A nanobody against a helical surface of a VOC family protein

A surface made of small nonpolar side chains among charged ones poses a double problem for a binder. Alanine offers only a methyl group to bury, while nearby aspartate, glutamate and arginine are costly to strip of water unless they receive polar partners in return. The site in this study, formed by helices and adjoining loops of a VOC family protein from Verrucomicrobiae, was of this kind. All structures and outcomes described here were predicted by computation, and none was checked by experiment.

Target sequence: MSPRPNLTVLRCTDIDVSAAFYRLLGLEFENHRHGTGPDHYAASDRTWTFELYPASAKFPVSQSTRIGFAVDSCDEIAERLQAAGFSLDADPADSPWGRRAVAIDPDGHRVELSSVIST

Starting nanobody: EVQLVESGGGLVQAGGSLRLSCAASGSGVSSSIMGWYRQAPGKQRVVVASITHSGRTYYSNSVKGRFTISRDNAKNTVYLQMNSLKPEDTAVYYCWLFFYTGEEYWGQGTQVTVSS

A model of the two together, with the target as the first chain:
Amino acid sequence: MSPRPNLTVLRCTDIDVSAAFYRLLGLEFENHRHGTGPDHYAASDRTWTFELYPASAKFPVSQSTRIGFAVDSCDEIAERLQAAGFSLDADPADSPWGRRAVAIDPDGHRVELSSVIST
Amino acid sequence: EVQLVESGGGLVQAGGSLRLSCAASGSGVSSSIMGWYRQAPGKQRVVVASITHSGRTYYSNSVKGRFTISRDNAKNTVYLQMNSLKPEDTAVYYCWLFFYTGEEYWGQGTQVTVSS
């Protein structure tokens, strides 16, 4: 049996601002707390969990992180993000791997958005 | 509770101008992003323009150079000056307010109709 990715955790300067960003991609978060640990947001489906935890001196914001999401329309999501004051690293464009854009989340994480090229 | 009150829609001939207004009231509205979306018949609601509390603007490519968004922070009111209107601009225009906590608020919508 091959392993499959099933958890991603990002460390965030402000989890509320990060949740706002990822909600615009279409994620639905629940606010969680495990024991005495910090409040965090979690979005999940049957096969994976995506979590936003507060950064700290022990667990700082990661450098050079890139995460990807397959979405219905990266063009529409890129416009929503820009209207809400977030930045793109790459505008939507066709590529050998589909229609692709790269957004910058509130902490500088590169967020790759991909959708099907319209024919 | 946030409330958005839109005005300024109507019927205009192609090449004409209209100015939309949206007044926001409620807790925290002074630090929000405000803007306009539009929905043409049978289409999805799409972004037109936005402006932050500090005056930074975004325009969709379809309206750049023709539409101007501005904001009066003392009145928590956003304006959309729409010049050189085209039949393709015909839509219901919705005022939009966004908090970075993820909450969005929408106005009731105002009809803009551009006749050829």

Residues are numbered sequentially along each chain, without an antibody numbering scheme. In the starting model, the nanobody gathered around target A83 and A84. In CDR3, W96 lay against both alanines and F98 against target L24 and A84, while I33 of CDR1 also met A84. In CDR2, S50 contacted target A83 and hydrogen-bonded to its backbone, and Y58 covered target Q82 and A83. Framework V47 rested against target E79 and A83. Each step was compared with the parent sequence, meaning the best design up to that point.

Step 1. I33M in CDR1 and Y58F in CDR2, made together, were predicted to impair binding severely. In the parent sequence, I33 had met target A84 and Y58 had covered target Q82 and A83, but the variant could not be placed reliably on the target. One substitution introduced a longer, more flexible chain and the other removed a hydroxyl group. Their effects could not be separated, and neither was kept.

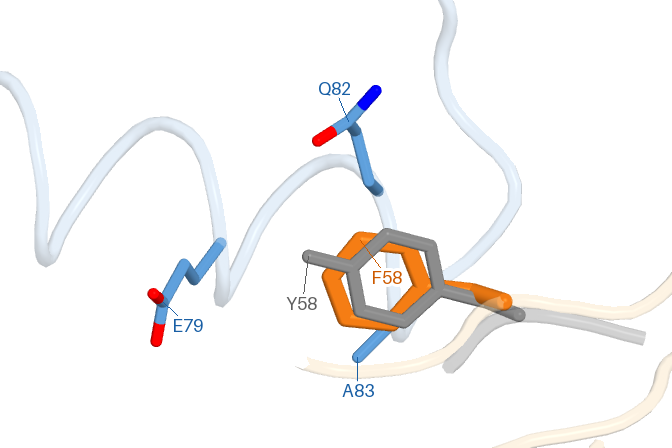
The Y58F substitution beside target E79, Q82 and A83, with the old side chain in gray, the new one in orange and target residues in blue. Here and below, any dashes link polar atoms that lie close in one sampled model; the text counts only contacts that most of the models share.

Step 2. With T101V in CDR3, predicted affinity fell sharply. The threonine had only grazed target D16, A20 and R23, yet the valine variant had no dependable binding geometry and was dropped. The two side chains are nearly the same shape, with a methyl in place of a hydroxyl, so polarity may have mattered at this charged edge of the site.

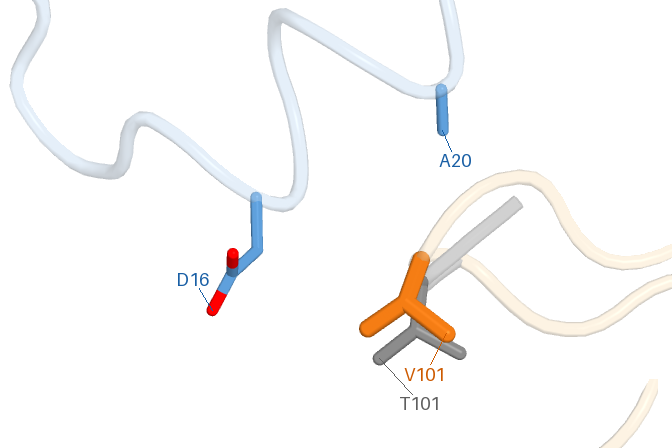
Binder T101V near target D16 and A20.

Step 3. G102D, also in CDR3, caused a large fall in predicted affinity. The glycine had lain just within reach of target A20 and R23, and with aspartate no well-defined complex emerged. Although a carboxylate could in principle pair with R23, the loop may have needed the small size or backbone freedom of glycine, which was retained.

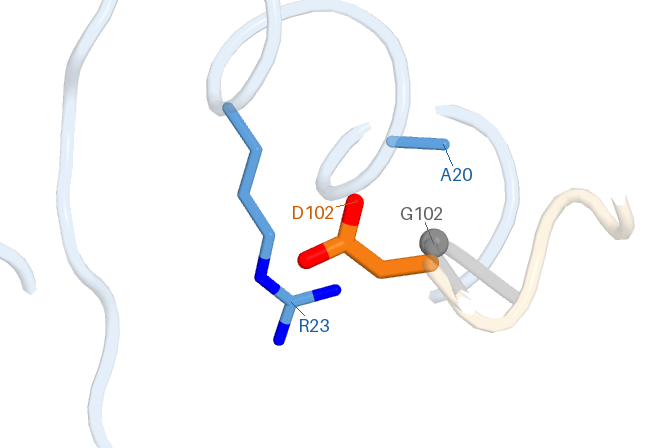
Binder G102D with target A20 and R23.

Step 4. The CDR3 substitution F98Q was predicted to impair binding greatly. The phenyl ring had rested against target L24 and A84, whereas the glutamine variant found no convincing orientation. A polar amide was probably a poor cover for these hydrocarbon side chains, which offer it no hydrogen bonds. The parent sequence stood.

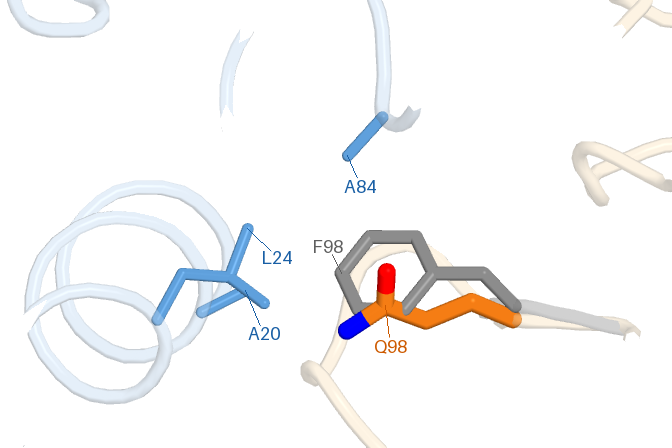
Binder F98Q, overlaid on the parent pose, with target A20, L24 and A84.

Step 5. When F98D and Y100R were combined in CDR3, predicted affinity fell steeply. F98 had contacted target L24 and A84, and Y100 had brushed target D16, V17, A20 and A84. With both rings exchanged for charged groups, the binding mode became uncertain, and the pair was discarded. A penalty for placing aspartate on a nonpolar patch would agree with step 4, but the share due to arginine remained unknown.

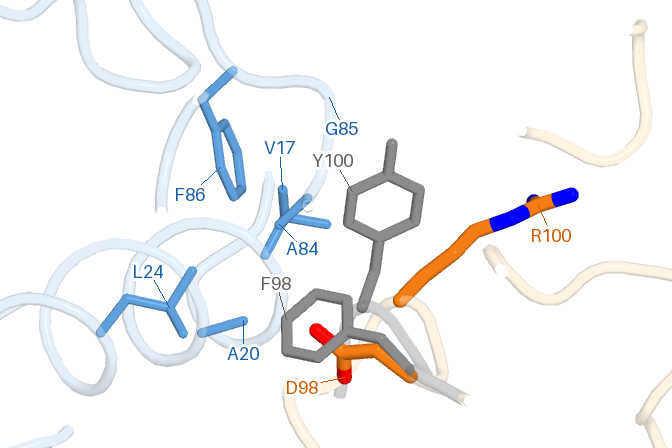
Binder F98D and Y100R, superimposed on the parent pose, with target V17, A20, L24, A84, G85 and F86.

Step 6. S32A in CDR1 together with E103R in CDR3 was predicted to improve binding. Neither position held a steady contact with the target before or after. New contacts appeared elsewhere: binder V47 reached target R80, binder Y58 hydrogen-bonded to target E79, and binder F98 met target F86. The substitutions may have altered the loop conformations or the seating of the nanobody, but neither could be credited alone. Both entered the parent sequence.

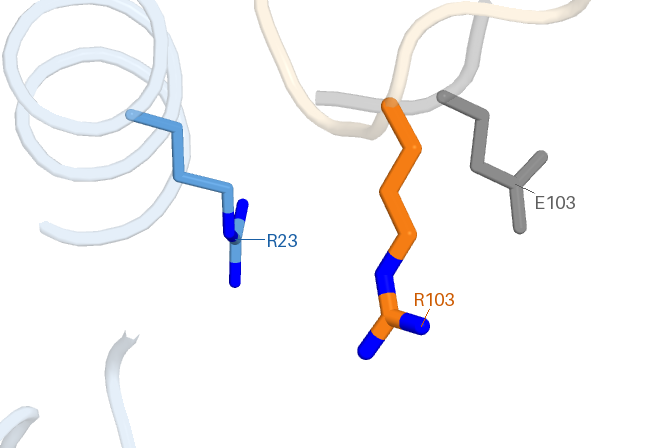
Binder E103R and target R23.

Step 7. Predicted affinity fell with Y100F. In the new parent sequence, this CDR3 tyrosine lay against target F86 and formed a hydrogen bond to the backbone of target A84. Phenylalanine preserved the aromatic contact but lost the bond, which suggested that the hydroxyl had helped to anchor the ring. Tyrosine was kept.

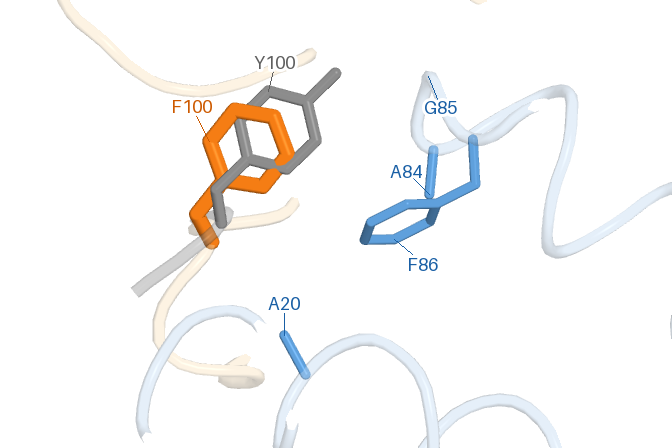
Binder Y100F among target A20, A84, G85 and F86.

Step 8. I33L in CDR1 was predicted to impair binding. Leucine contacted target A84 as isoleucine had, but target R80 lost both its contact with binder V47 and a salt bridge with binder E104. Moving the branch point of the side chain outward may have shifted the nanobody enough to disturb these more distant interactions. The substitution was not adopted.

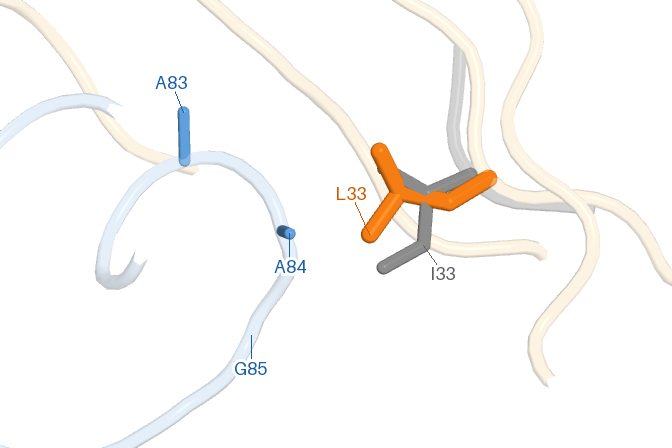
Binder I33L beside target A83, A84 and G85.

Step 9. F98I brought a steep fall in predicted affinity. By this stage the CDR3 ring spanned target A20, L24, A84 and F86, whereas isoleucine made only a glancing contact with A84. The hydrogen bond from binder Y58 to target E79 and the salt bridge from binder E104 to target R80 also disappeared. Hydrophobicity alone seemed insufficient without the reach and flat face of a ring, and phenylalanine stayed.

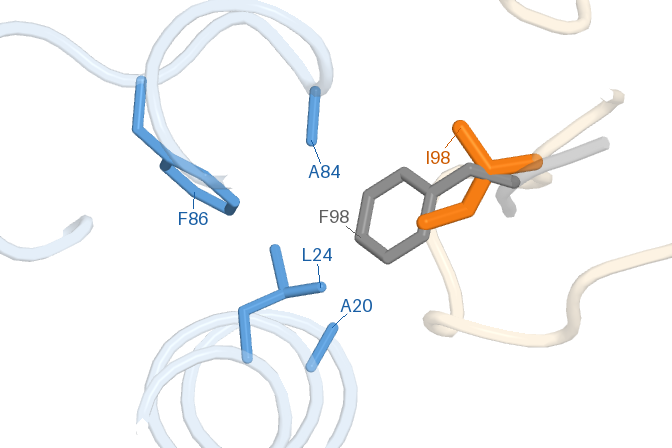
Binder F98I with target A20, L24, A84 and F86.

Step 10. With T101Q in CDR3, predicted affinity rose. Threonine had only skimmed target D16, but glutamine hydrogen-bonded to target D14 and lay along target V17. Further contacts formed between binder Y37 and target R80, binder V46 and target E76, and binder Y100 and target V17. Taken with step 2, this suggested that the position suited a polar side chain, preferably one long enough to reach a partner. Q101 was carried forward.

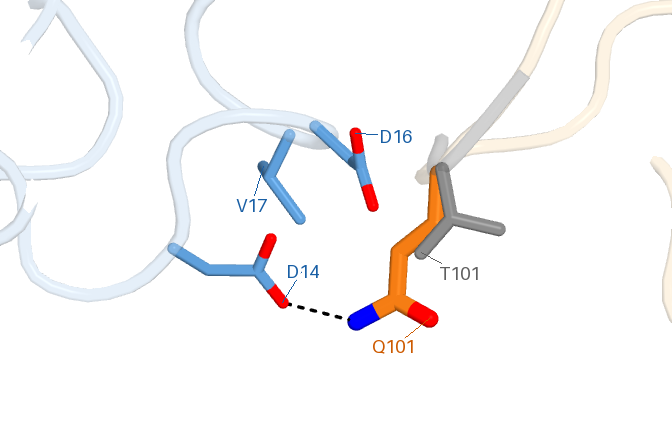
Binder T101Q near target D14, D16 and V17.

Step 11. The CDR2 substitution T52S was predicted to improve binding. It removed a methyl group while preserving the hydroxyl. Neither residue engaged the target persistently, so the contacts did not explain the gain. S52 joined the parent sequence.

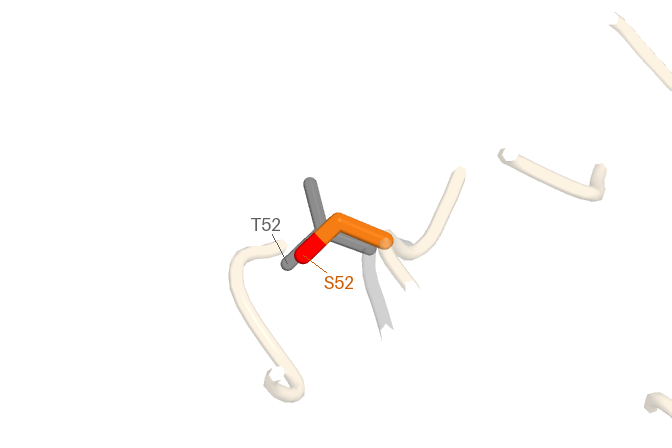
Binder T52S, with no target residue close enough to be drawn.

Step 12. R103S in CDR3 lowered predicted affinity. In the parent sequence, the arginine now lay against target R23 despite their like charges, and serine scarcely reached that residue. Arginines can associate through their flat guanidinium groups and aliphatic stems, and such contact may have outweighed the repulsion here. R103 was retained.

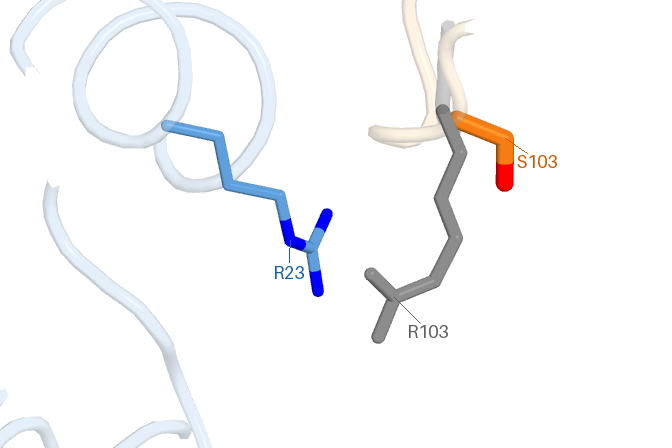
Binder R103S beside target R23.

Step 13. W96M in CDR3 was predicted to impair binding severely. The indole had covered target A83 and A84, and the methionine variant could not be assigned a reliable position. A broad, rigid ring probably fitted over these low methyl groups in a way that a slender, flexible chain could not. The parent sequence was unchanged.

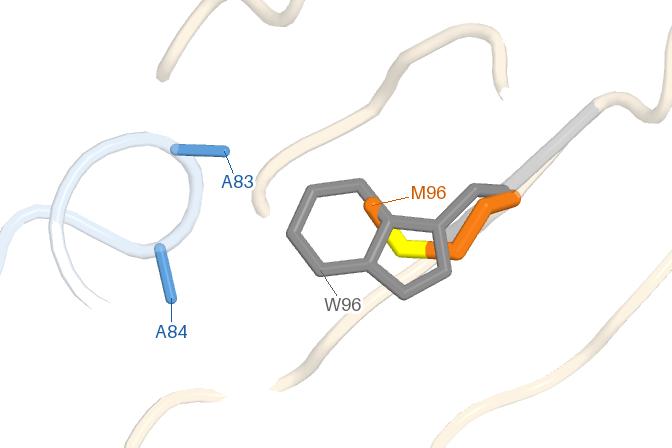
Binder W96M, overlaid on the parent pose, with target A83 and A84.

Step 14. On combining S50D in CDR2 with G102Y in CDR3, predicted affinity fell sharply. S50 had sat against target A83 and hydrogen-bonded to its backbone, while the backbone of G102 had bonded to target R23. The variant gave no trustworthy complex and was set aside. Burial of a charge at position 50 and crowding at position 102 were both plausible causes, the latter consistent with step 3, but the pair did not distinguish them.

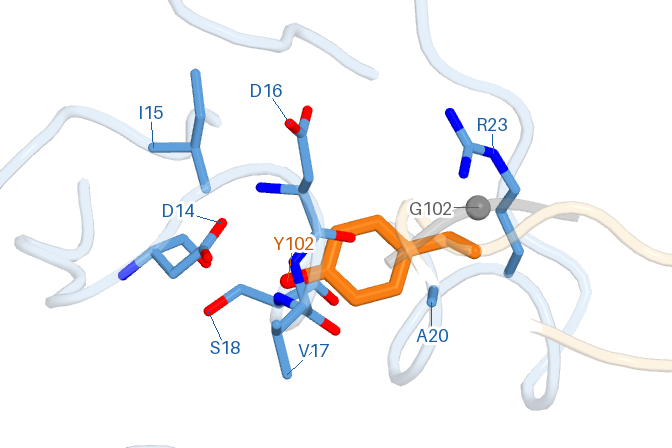
Binder G102Y, superimposed on the parent pose, with target D14 through S18, A20 and R23.

Step 15. The CDR3 pair F98W and Y100S was predicted to impair binding. Tryptophan kept the contacts with target A20, L24 and A84 but lost F86. Serine gave up the tyrosine's contacts with target V17 and F86 for faint ones with D16, V17 and A20, and binder R103 no longer lay against target R23. Uncovering F86 may have contributed, although the loss could not be assigned to either substitution. Neither was kept.

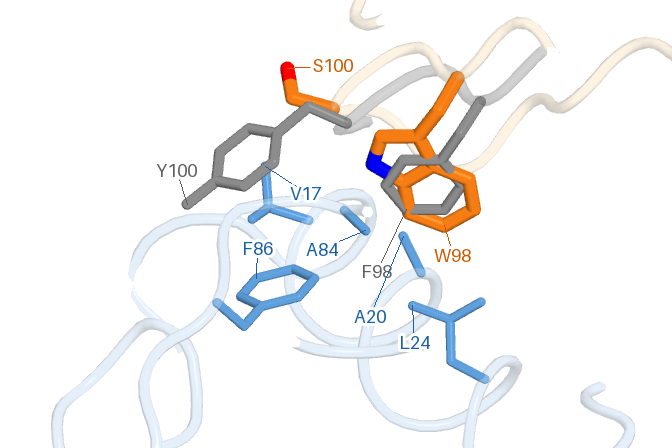
Binder F98W and Y100S with target V17, A20, L24, A84 and F86.

Step 16. Predicted affinity rose with I33T in CDR1. Isoleucine had rested against target A84, whereas threonine only brushed A83 and A84, so added contact did not account for the gain. Threonine is smaller than isoleucine but shares its branching at the beta carbon, which leucine and methionine lack. A compact, beta-branched residue may therefore have let the neighboring side chains settle more favorably. T33 was accepted.

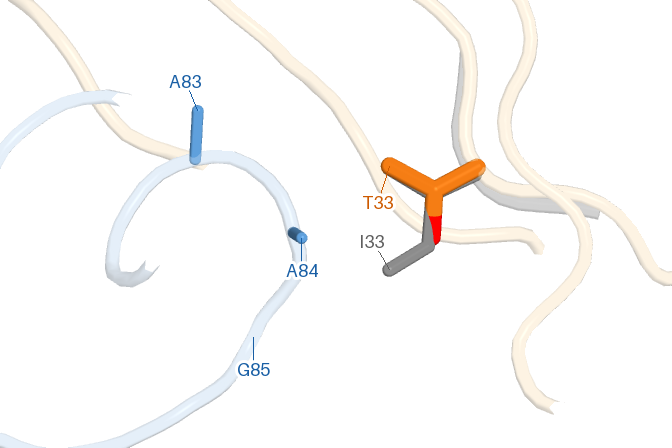
Binder I33T beside target A83, A84 and G85.

The design from step 16 was the best overall. It carried S32A, I33T, T52S, T101Q and E103R, its predicted affinity was far above that of the starting nanobody, and its interface was modelled with confidence.

Final sequence: EVQLVESGGGLVQAGGSLRLSCAASGSGVSSATMGWYRQAPGKQRVVVASISHSGRTYYSNSVKGRFTISRDNAKNTVYLQMNSLKPEDTAVYYCWLFFYQGREYWGQGTQVTVSS

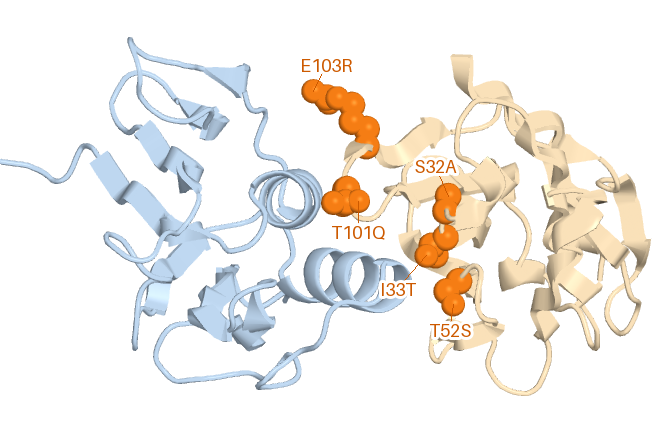
The whole final complex, with the target in pale blue, the binder in pale orange and the side chains that differ from the start as orange spheres.

Against this target, the predictions favored an aromatic center over the small nonpolar residues. Binder W96 covered target A83 and A84, F98 spanned target A20, L24, A84 and F86, and Y100 met target V17 and F86. Framework valines extended the interface, with V46 against target E76 and V47 against target E79, R80 and A83.

Around that center, the predictions favored polar partners for the target's charged groups and exposed backbone. Hydrogen bonds joined binder S50 to the backbone of target A83, Y58 to target E79, Q101 to target D14, and the G102 backbone to target R23, against which binder R103 also lay. Target R80 received a hydrogen bond from binder Y37 and a salt bridge from binder E104. Binder positions 37, 46, 47 and 104 were never varied, and 50 and 58 changed only alongside other substitutions, so their preferences were less certain.

The models thus preferred a long polar side chain at binder position 101, glycine at 102, arginine over serine at 103, and small hydroxyl-bearing residues at 33 and 52. They disfavored nonaromatic replacements at 96 and 98, even hydrophobic ones, as well as removal of the hydroxyl at 100, valine at 101, aspartate at 102 and leucine at 33.